User: The target is Immunity protein 26 from Pseudomonadota, possibly just one domain: MKKKKVKLGDIKSGDVVSFECVPGTFGYGVIVSRIMDGHVAELCKYFGPGPEMPPESNLADTFFPPVILDAFSLIEKAVEGDWRIVGHISNYLPDDRVSNIRFRWGVKGKQSTTDIHNHHEKVSDEEAAKWPNASPSGDWDVKNYLKDQGVDPELLGLA

The starting design is an 89-residue minibinder: SLYDAIKSLGVEKVFIFENEDKNYYIVQGVADKDIDVDDLAEKIAEALLEHLREQGRPNVELRVSVKVRDDEKDPGKQRIQITFTVTEL

The two are predicted to dock like this:
């Protein structure tokens, strides 16, 4: 059930994405912002039966930390997974923890972090270690992230 | 070639992804666990910069991110993924 082509520039804060985690069971995400590494998104704890946008109240509880999506591969080119834009949350504002997240990049001794608005800062290795990696996530990376958060894809199909 | 340069650094099963706009690269591979992955990432970055220079793009900045995990089949190996974003200066 693929949607029309979406360009990266059309993906906005508050946009809702859906992806098929296992056959017949969908996960969701809410776009926070766009940075150089990709689109920052909160992954929702709700999983539902269809690709369509669920009620907004179902999308309020999210995993932490947010991830950086490779929206080029996932959504614009649609060459990986079953991802689509399915709706939008008006006046979306991430909570303080998400708003203050940073993502680390670089190598030992030469590390930096970026905030969700692409403002970077050179940091020590010790400071960098506090933050998630800035490497963008494809379909496989998101599903592994969910496993690391305790979501078992085999059990999702039973719910 | 970029592939050959990376392989010469001790990386096996080298895979290189280049996006359509050539401003985003992923290098994947397998290396001995005793290899310093940060040093390896810098050497791969140097190889990528030379590759870009040969393509007429000498004035770029690379943002690099490194992911490492244990190889499931060989405990003496590690799987690496190094992501580069390219910004024109």
């Amino acid at each position: 059930m693929k949607k029309k082509k979406v360009k990266l520039g059309d993906i906005k804060s508050g946009d809702v994405v859906s992806f098929e985690c296992v056959p017949g069971t969908f996960g969701y995400g809410v776009i926070v912002s766009r940075i150089m590494d990709g689109h920052v998104a909160e992954l929702c704890k709700y999983f539902g039966p269809g690709p369509e946008m669920p009620p907004e109240s179902n999308l309020a509880d999210t995993f932490f930390p947010p991830v950086i999506l490779d929206a080029f591969s996932l959504i614009e080119k649609a060459v990986e997974g079953d991802w689509r834009i399915v709706g939008h949350i008006s006046n979306y504002l991430p909570d303080d923890r998400v708003s203050n997240i940073r993502f680390r990049w670089g190598v030992k001794g030469k590390q930096s972090t970026t905030d969700i608005h692409n403002h970077h800062e050179k940091v020590s290795d010790e400071e960098a270690a506090k933050w998630p990696n800035a490497s963008p996530s494809g379909d496989w990376d998101v599903k592994n992230y969910l496993k690391d958060q305790g979501v078992d894809p085999e059990l999702l199909g039973l719910a | 070639s970029l592939y050959d340069a990376i392989k010469s650094l001790g990386v096996e099963k080298v895979f290189i992804f280049e996006n359509e706009d050539k401003n985003y690269y992923i290098v994947q591979g397998v290396a001995d666990k005793d290899i310093d992955v940060d040093d390896l990432a810098e050497k791969i970055a140097e190889a990528l910069l030379e590759h870009l220079r040969e393509q007429g793009r000498p004035n770029v900045e690379l943002r690099v991110s490194v992911k490492v995990r244990d190889d499931e089949k060989d405990p003496g190996k590690q799987r690496i993924q190094i992501t580069f974003t390219v910004t024109e200066l």

How does it sit on the target?

Model: The model finds no convincing placement for it. All structures and binding outcomes here are predictions, and experiments might disagree.

User: Is the variant with p.Tyr24His, p.Asp38Ser and p.Thr85Phe predicted to improve on the start?

Model: No, it is a predicted step backward. These replacements, in the binder's second strand, second helix and fourth strand respectively, leave it without a reliable pose, so contacts cannot explain the decline.

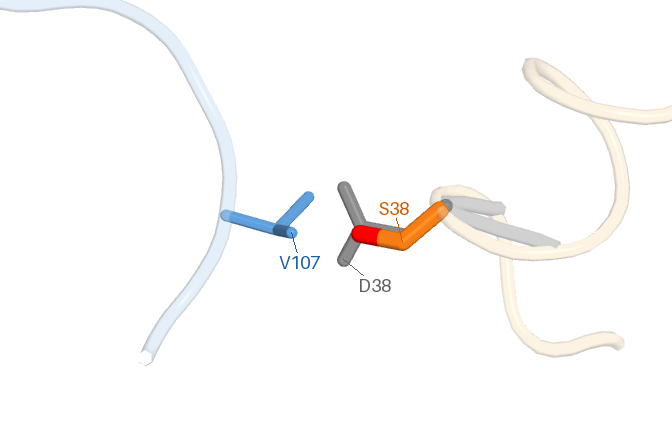
The p.Asp38Ser site near target Val107, with the old binder overlaid on the new pose (old side chain gray, new orange, target residues blue). Throughout, dashed lines are the polar contacts of just the one model drawn; a bond that most other predictions lack is treated as absent in the text.

User: Is the p.Arg63Glu, p.Val66Phe and p.Thr85Tyr variant a poorer binder?

Model: Yes, it is predicted to be poorer. Reversing a charge on the third strand and adding aromatic bulk still yields no settled placement. The start remains the current lead.

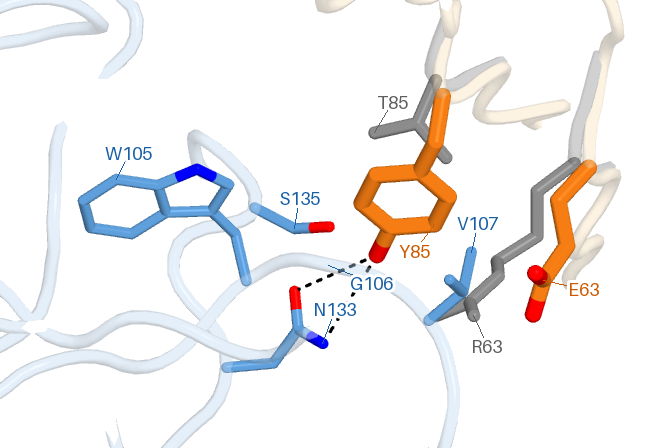
Replacements p.Arg63Glu and p.Thr85Tyr near target Trp105, Gly106 and Ser135, with the old binder overlaid on the new pose.

User: Do p.Asn23Asp, p.Val64Ile and p.Thr85Leu help binding?

Model: Yes, predicted binding goes up, and this becomes the current lead. A defined pose appears: binder Ile64 forms a backbone-to-backbone hydrogen bond with target Gly106, and Leu85 rests against target Met36 and Asp37. Binder Asp23 makes no lasting contact. Leucine plausibly suits the greasy methionine, though no replacement is isolated.

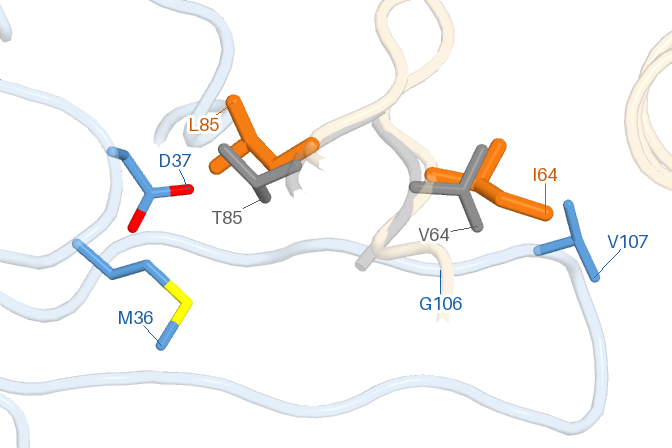
Replacements p.Val64Ile and p.Thr85Leu with target Met36, Asp37, Gly106 and Val107.

User: What happens to affinity with p.Arg63Ile?

Model: Predicted affinity falls sharply. Binder Arg63 lies against target Met36, Asp37 and Trp105, forming a salt bridge to Asp37 and a hydrogen bond to His120. Isoleucine can make neither polar link, and the pose becomes uncertain, suggesting that this lead relies on them.

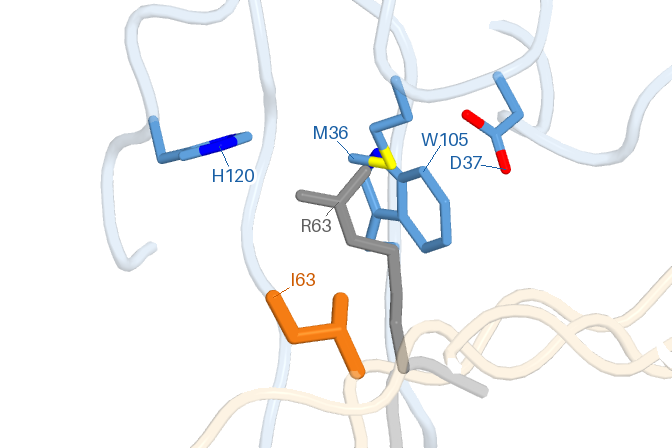
Replacement p.Arg63Ile with target Met36, Asp37, Trp105 and His120.

User: Is p.Arg63Asn predicted to bind better than the current lead?

Model: No, far worse, again without a dependable pose. Asparagine is polar but short and neutral, so it probably cannot reproduce arginine's reach toward target Asp37 and His120.

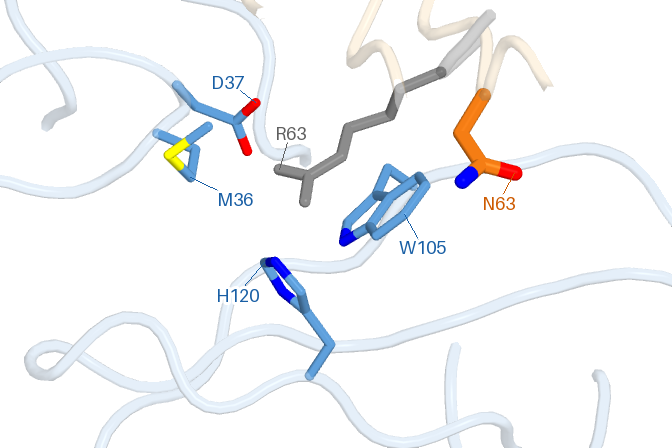
Replacement p.Arg63Asn with target Met36, Asp37, Trp105 and His120.

User: Keep or toss p.Ala41Asn, p.Lys67Ala and p.Gln81Glu?

Model: Toss; predicted binding worsens greatly and the placement is lost. In the lead, binder Ala41 grazes target Val107, and Gln81 grazes target Ser135 and Asp141. Binder Lys67 lies along target Asn133 and Ser135 and pairs with Asp141. Removing that positive charge while adding a negative one nearby may be the problem.

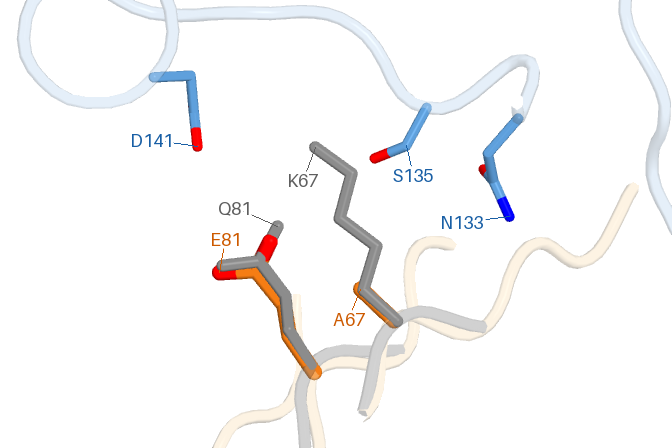
Replacements p.Lys67Ala and p.Gln81Glu, overlaid on the earlier pose, with target Asn133, Ser135 and Asp141.

User: Would p.Tyr24Arg, p.Asp36Glu and p.Ile64Thr improve on the current lead?

Model: No, they are a predicted step backward, with no trustworthy pose. In the lead, binder Tyr24 touches target Pro136, Ile64 bonds to target Gly106, and the binder's loop residue Asp36 has no steady partner. Threonine could make the same backbone bond, so the cause is unclear.

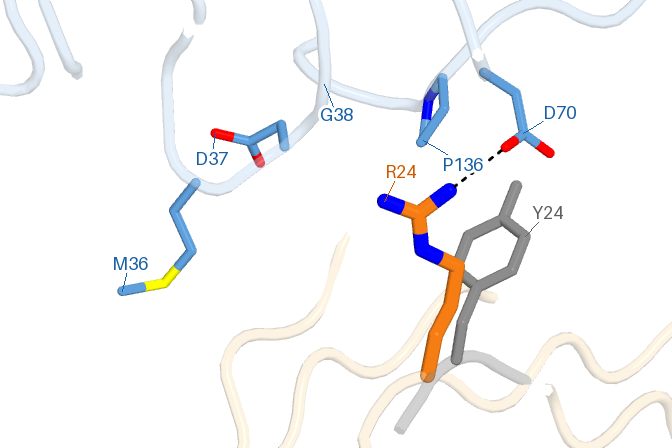
Replacement p.Tyr24Arg with target Asp37, Asp70 and Pro136.

User: Is the p.Asp38Glu, p.Arg63Glu and p.Gln81Asn variant a poorer binder?

Model: Yes, much poorer in the model, which cannot place it firmly. Glutamate at binder position 63 would probably repel target Asp37. The variant also lengthens binder Asp38, which fits against target Val107 and Lys108 and hydrogen-bonds to the Lys108 backbone, and shortens the peripheral Gln81.

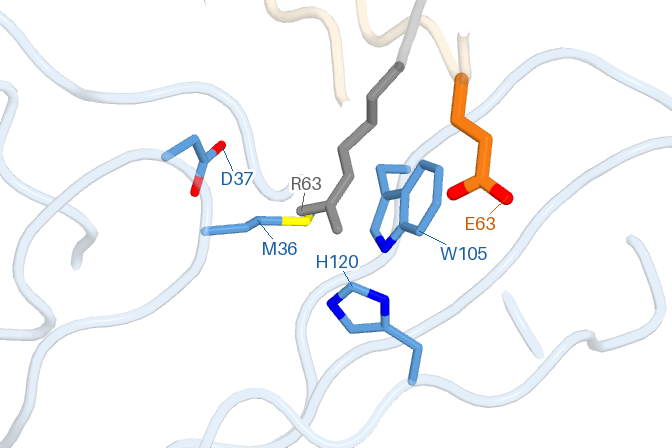
Replacement p.Arg63Glu with target Met36, Asp37, Trp105 and His120.

User: Do p.Arg63Ile, p.Ser65Thr and p.Arg69Tyr strengthen binding?

Model: Yes, predicted binding goes up, making this the current lead. All lie on the third strand. Binder Ile63 gives up arginine's polar links but keeps contact with target Met36 and Trp105. Thr65 extends serine's contact with target Ser135 to Ala134, and Tyr69 meets target Trp140, where arginine had no stable partner. Binder Glu20 leaves target Phe72, and Thr83 loses its hydrogen bond to target Ser135. Since p.Arg63Ile alone does badly, the added packing apparently changes what position 63 needs.

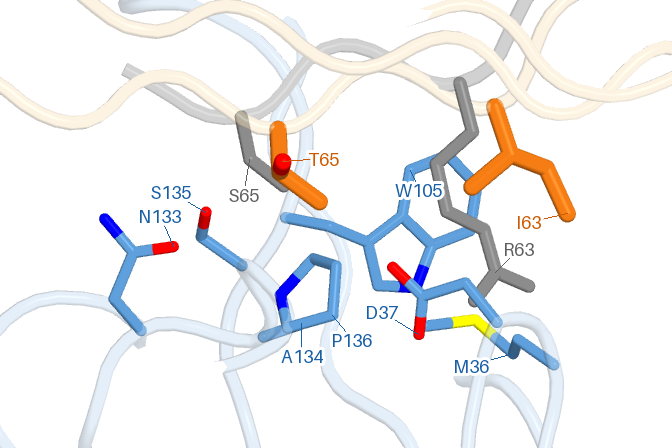
Replacements p.Ser65Thr and p.Arg63Ile with target Met36, Trp105, Ala134 and Ser135.

User: What do p.Lys22Leu, p.Tyr24Arg and p.Val66Ile do to affinity?

Model: Predicted affinity rises markedly, and this becomes the current lead. Binder loop position 22, previously unengaged, now nestles against hydrophobic target Leu8 and Phe72. Arg24 forms salt bridges with target Asp37 and Asp70, whereas tyrosine only brushed Asp37 and Pro136. Ile66 preserves a backbone hydrogen bond to target Asn133. Binder Lys67 gains a hydrogen bond to the target Pro136 backbone, while Gln81 loses one to target Ser135. The hydrophobic and charge matches are both plausible contributors, although Arg24 also appears in an earlier losing combination.

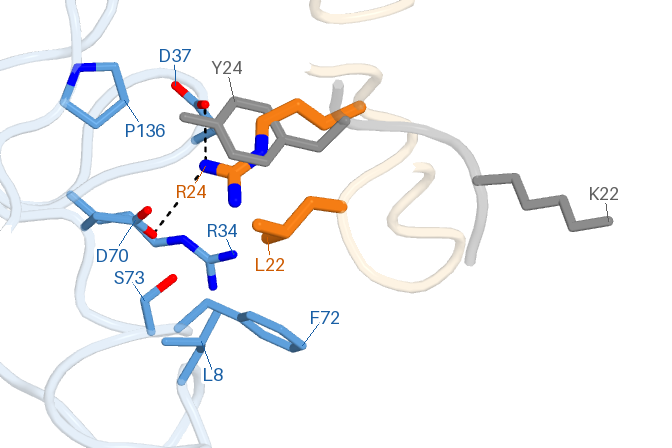
Replacements p.Tyr24Arg and p.Lys22Leu with target Leu8, Asp37, Asp70 and Phe72.

User: Is p.Arg53Ala predicted to be the better binder?

Model: No, it is predicted to be comparable, so the lead stays. Neither side chain at this position in the binder's second helix engages the target consistently.

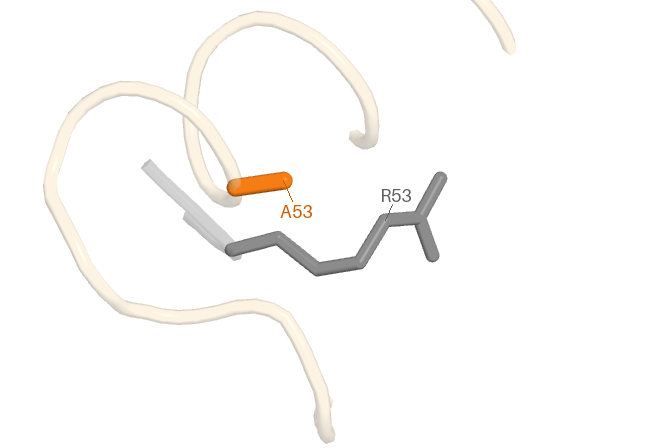
Replacement p.Arg53Ala, with no target residue close enough to draw.

User: Keep or toss p.Asp21Leu, p.Asp38His and p.Ala41Lys?

Model: Toss; modelled binding drops steeply and the pose becomes unreliable. Replacing binder Asp21 removes a like charge near target Glu76, which ought to help. But the helix loses Asp38's fit against target Val107 and Lys108, and Lys41 adds bulk and positive charge where alanine skims Val107. Those changes may outweigh any relief.

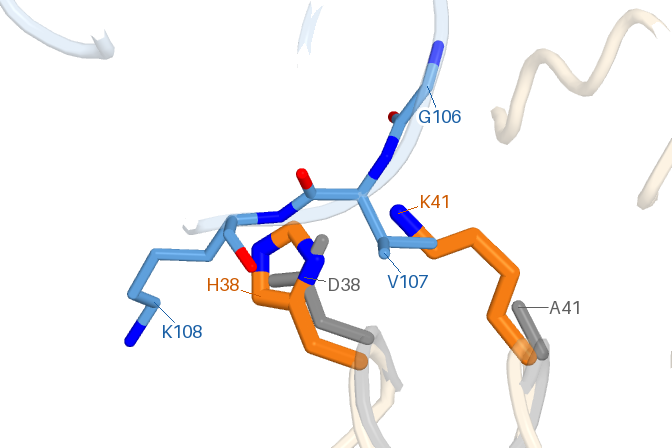
Replacements p.Asp38His and p.Ala41Lys, overlaid on the earlier pose, with target Gly106, Val107 and Lys108.

User: Are p.Ile63Phe, p.Lys67Leu and p.Leu85Phe an improvement?

Model: No, a large predicted step backward, with no clear placement. Binder Ile63 and Leu85 both touch target Met36, so phenylalanines might crowd it. Leucine at binder position 67 also cannot supply lysine's bonds to target Asp141 and the Pro136 backbone.

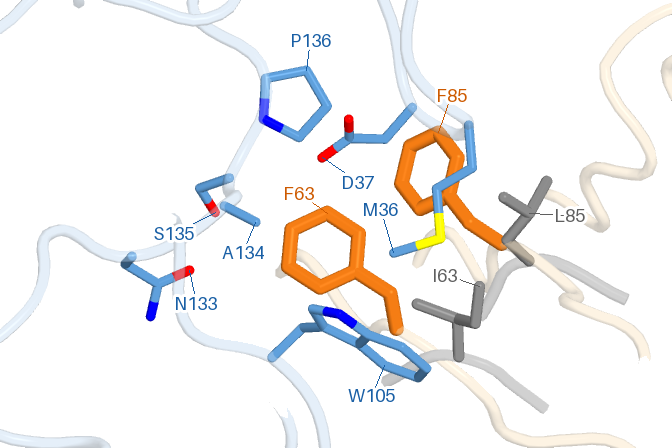
Replacements p.Ile63Phe and p.Leu85Phe with target Met36, Asp37 and Trp105.

User: Is the p.Leu22Tyr, p.Asp38Leu and p.Ile66Thr variant a poorer binder?

Model: Yes, far poorer by prediction, though it keeps a pose. Binder Tyr22 still reaches target Leu8 and Phe72. Leu38 touches target Lys108 but loses the hydrogen bond and the Val107 contact. Thr66 only grazes target Asn133 and Ser135, without the backbone bond, and binder Arg24 separates from target Asp37. The loss of polar anchors probably matters.

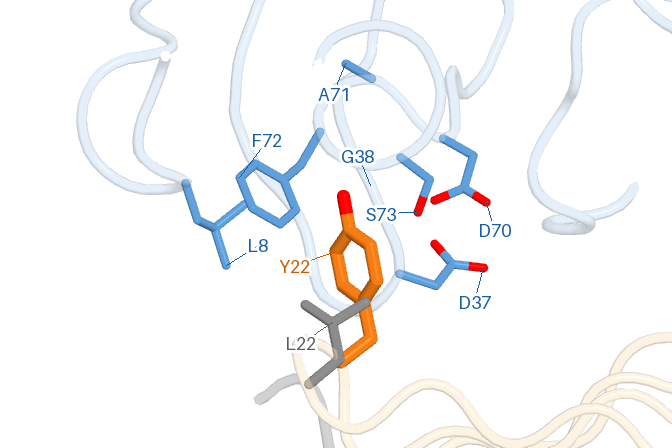
Replacement p.Leu22Tyr with target Leu8, Asp37, Asp70 and Phe72.

User: Do p.Leu22Ile, p.Arg24Trp and p.Lys67Asn make it bind better?

Model: No, it is expected to bind much worse, and its placement is uncertain. Binder position 22 stays hydrophobic but changes shape beside target Leu8 and Phe72. The likelier cost is losing the positive charges that pair with target Asp37, Asp70 and Asp141.

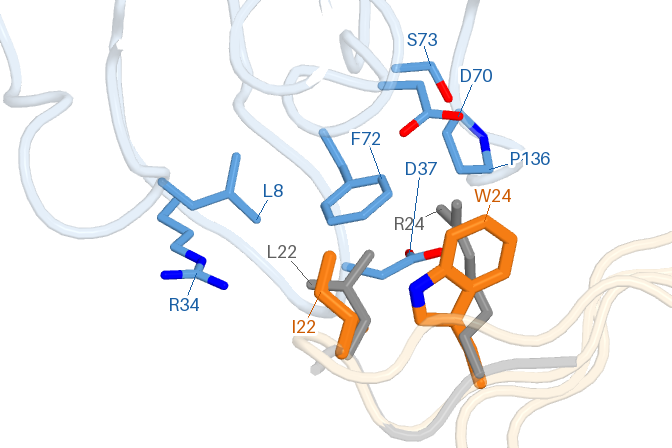
Replacements p.Arg24Trp and p.Leu22Ile, overlaid on the earlier pose, with target Leu8, Asp37, Asp70 and Phe72.

User: How does affinity respond to p.Glu42Tyr, p.Ile63Lys and p.Tyr69Val?

Model: Predicted affinity falls, so the lead stands. Binder Tyr42 loses glutamate's contact with target Val107 and salt bridge to Lys110. Val69 loses tyrosine's packing against target Trp140 and hydrogen bond to Asp141. Binder Lys63 keeps target Trp105, leaves Met36 and pairs with Asp37, which binder Arg24 releases, perhaps through competition. Binder Ile66 also loses its bond to target Asn133. New contacts from binder Gln81 to target Ser135 and binder Thr83 to target Pro136 apparently do not compensate.

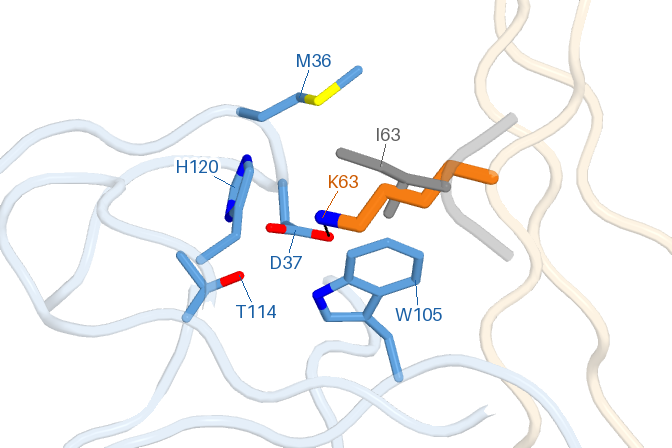
Replacement p.Ile63Lys with target Met36, Asp37, Trp105 and His120.

User: Is p.Thr83Asn predicted to bind better?

Model: Yes, it is predicted better and becomes the current lead. On the binder's fourth strand, threonine lightly touches target Asp37 and Ser135, and asparagine also brushes Pro136. So small a difference does not really explain the gain.

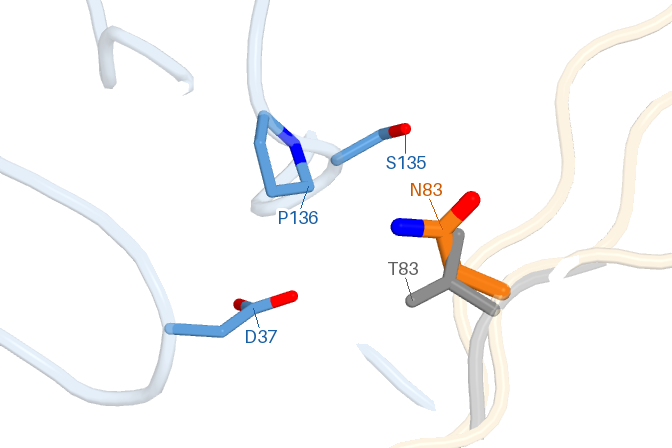
Replacement p.Thr83Asn with target Asp37, Ser135 and Pro136.

User: Which design is best overall, and what does this target want?

Model: The best is that last variant, predicted to bind far better than the start and with a confidently modelled interface: SLYDAIKSLGVEKVFIFENEDLDRYIVQGVADKDIDVDDLAEKIAEALLEHLREQGRPNVELIITIKVYDDEKDPGKQRIQINFLVTEL

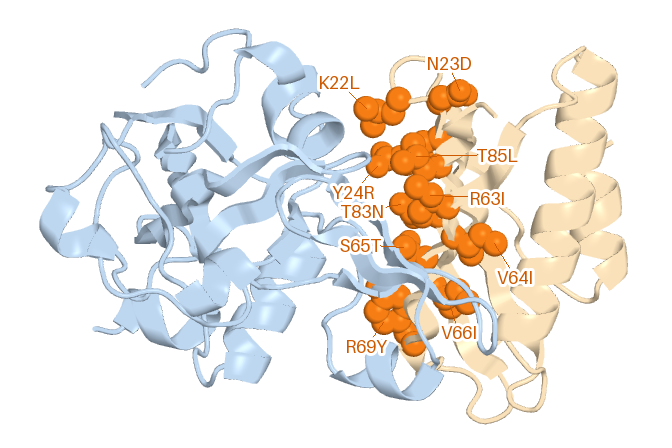
The whole final complex, with the target pale blue, the binder pale orange and side chains differing from the start as orange spheres.

The predictions favor a binder whose third strand makes backbone hydrogen bonds from Ile64 and Ile66 to target Gly106 and Asn133. Around it, they favor medium-sized hydrophobic side chains: Ile63 against target Met36 and Trp105, Leu85 against target Met36, and Leu22 against target Phe72. Compact binder Thr65 fits by target Trp105, Ala134 and Ser135, while aromatic Tyr69 meets target Trp140 and Asp141. Asparagine is preferred to threonine at binder position 83.

They also favor complementary charges: binder Arg24 with target Asp37 and Asp70, Lys67 with target Asp141, and Asp38 and Glu42 with target Lys108 and Lys110.

The predictions argue against removing those charges, putting aromatics at binder position 85 or glutamate at 63, and replacing Arg63 without supporting changes along its strand. Most of these preferences come from combined replacements, so each residue's individual contribution remains an inference.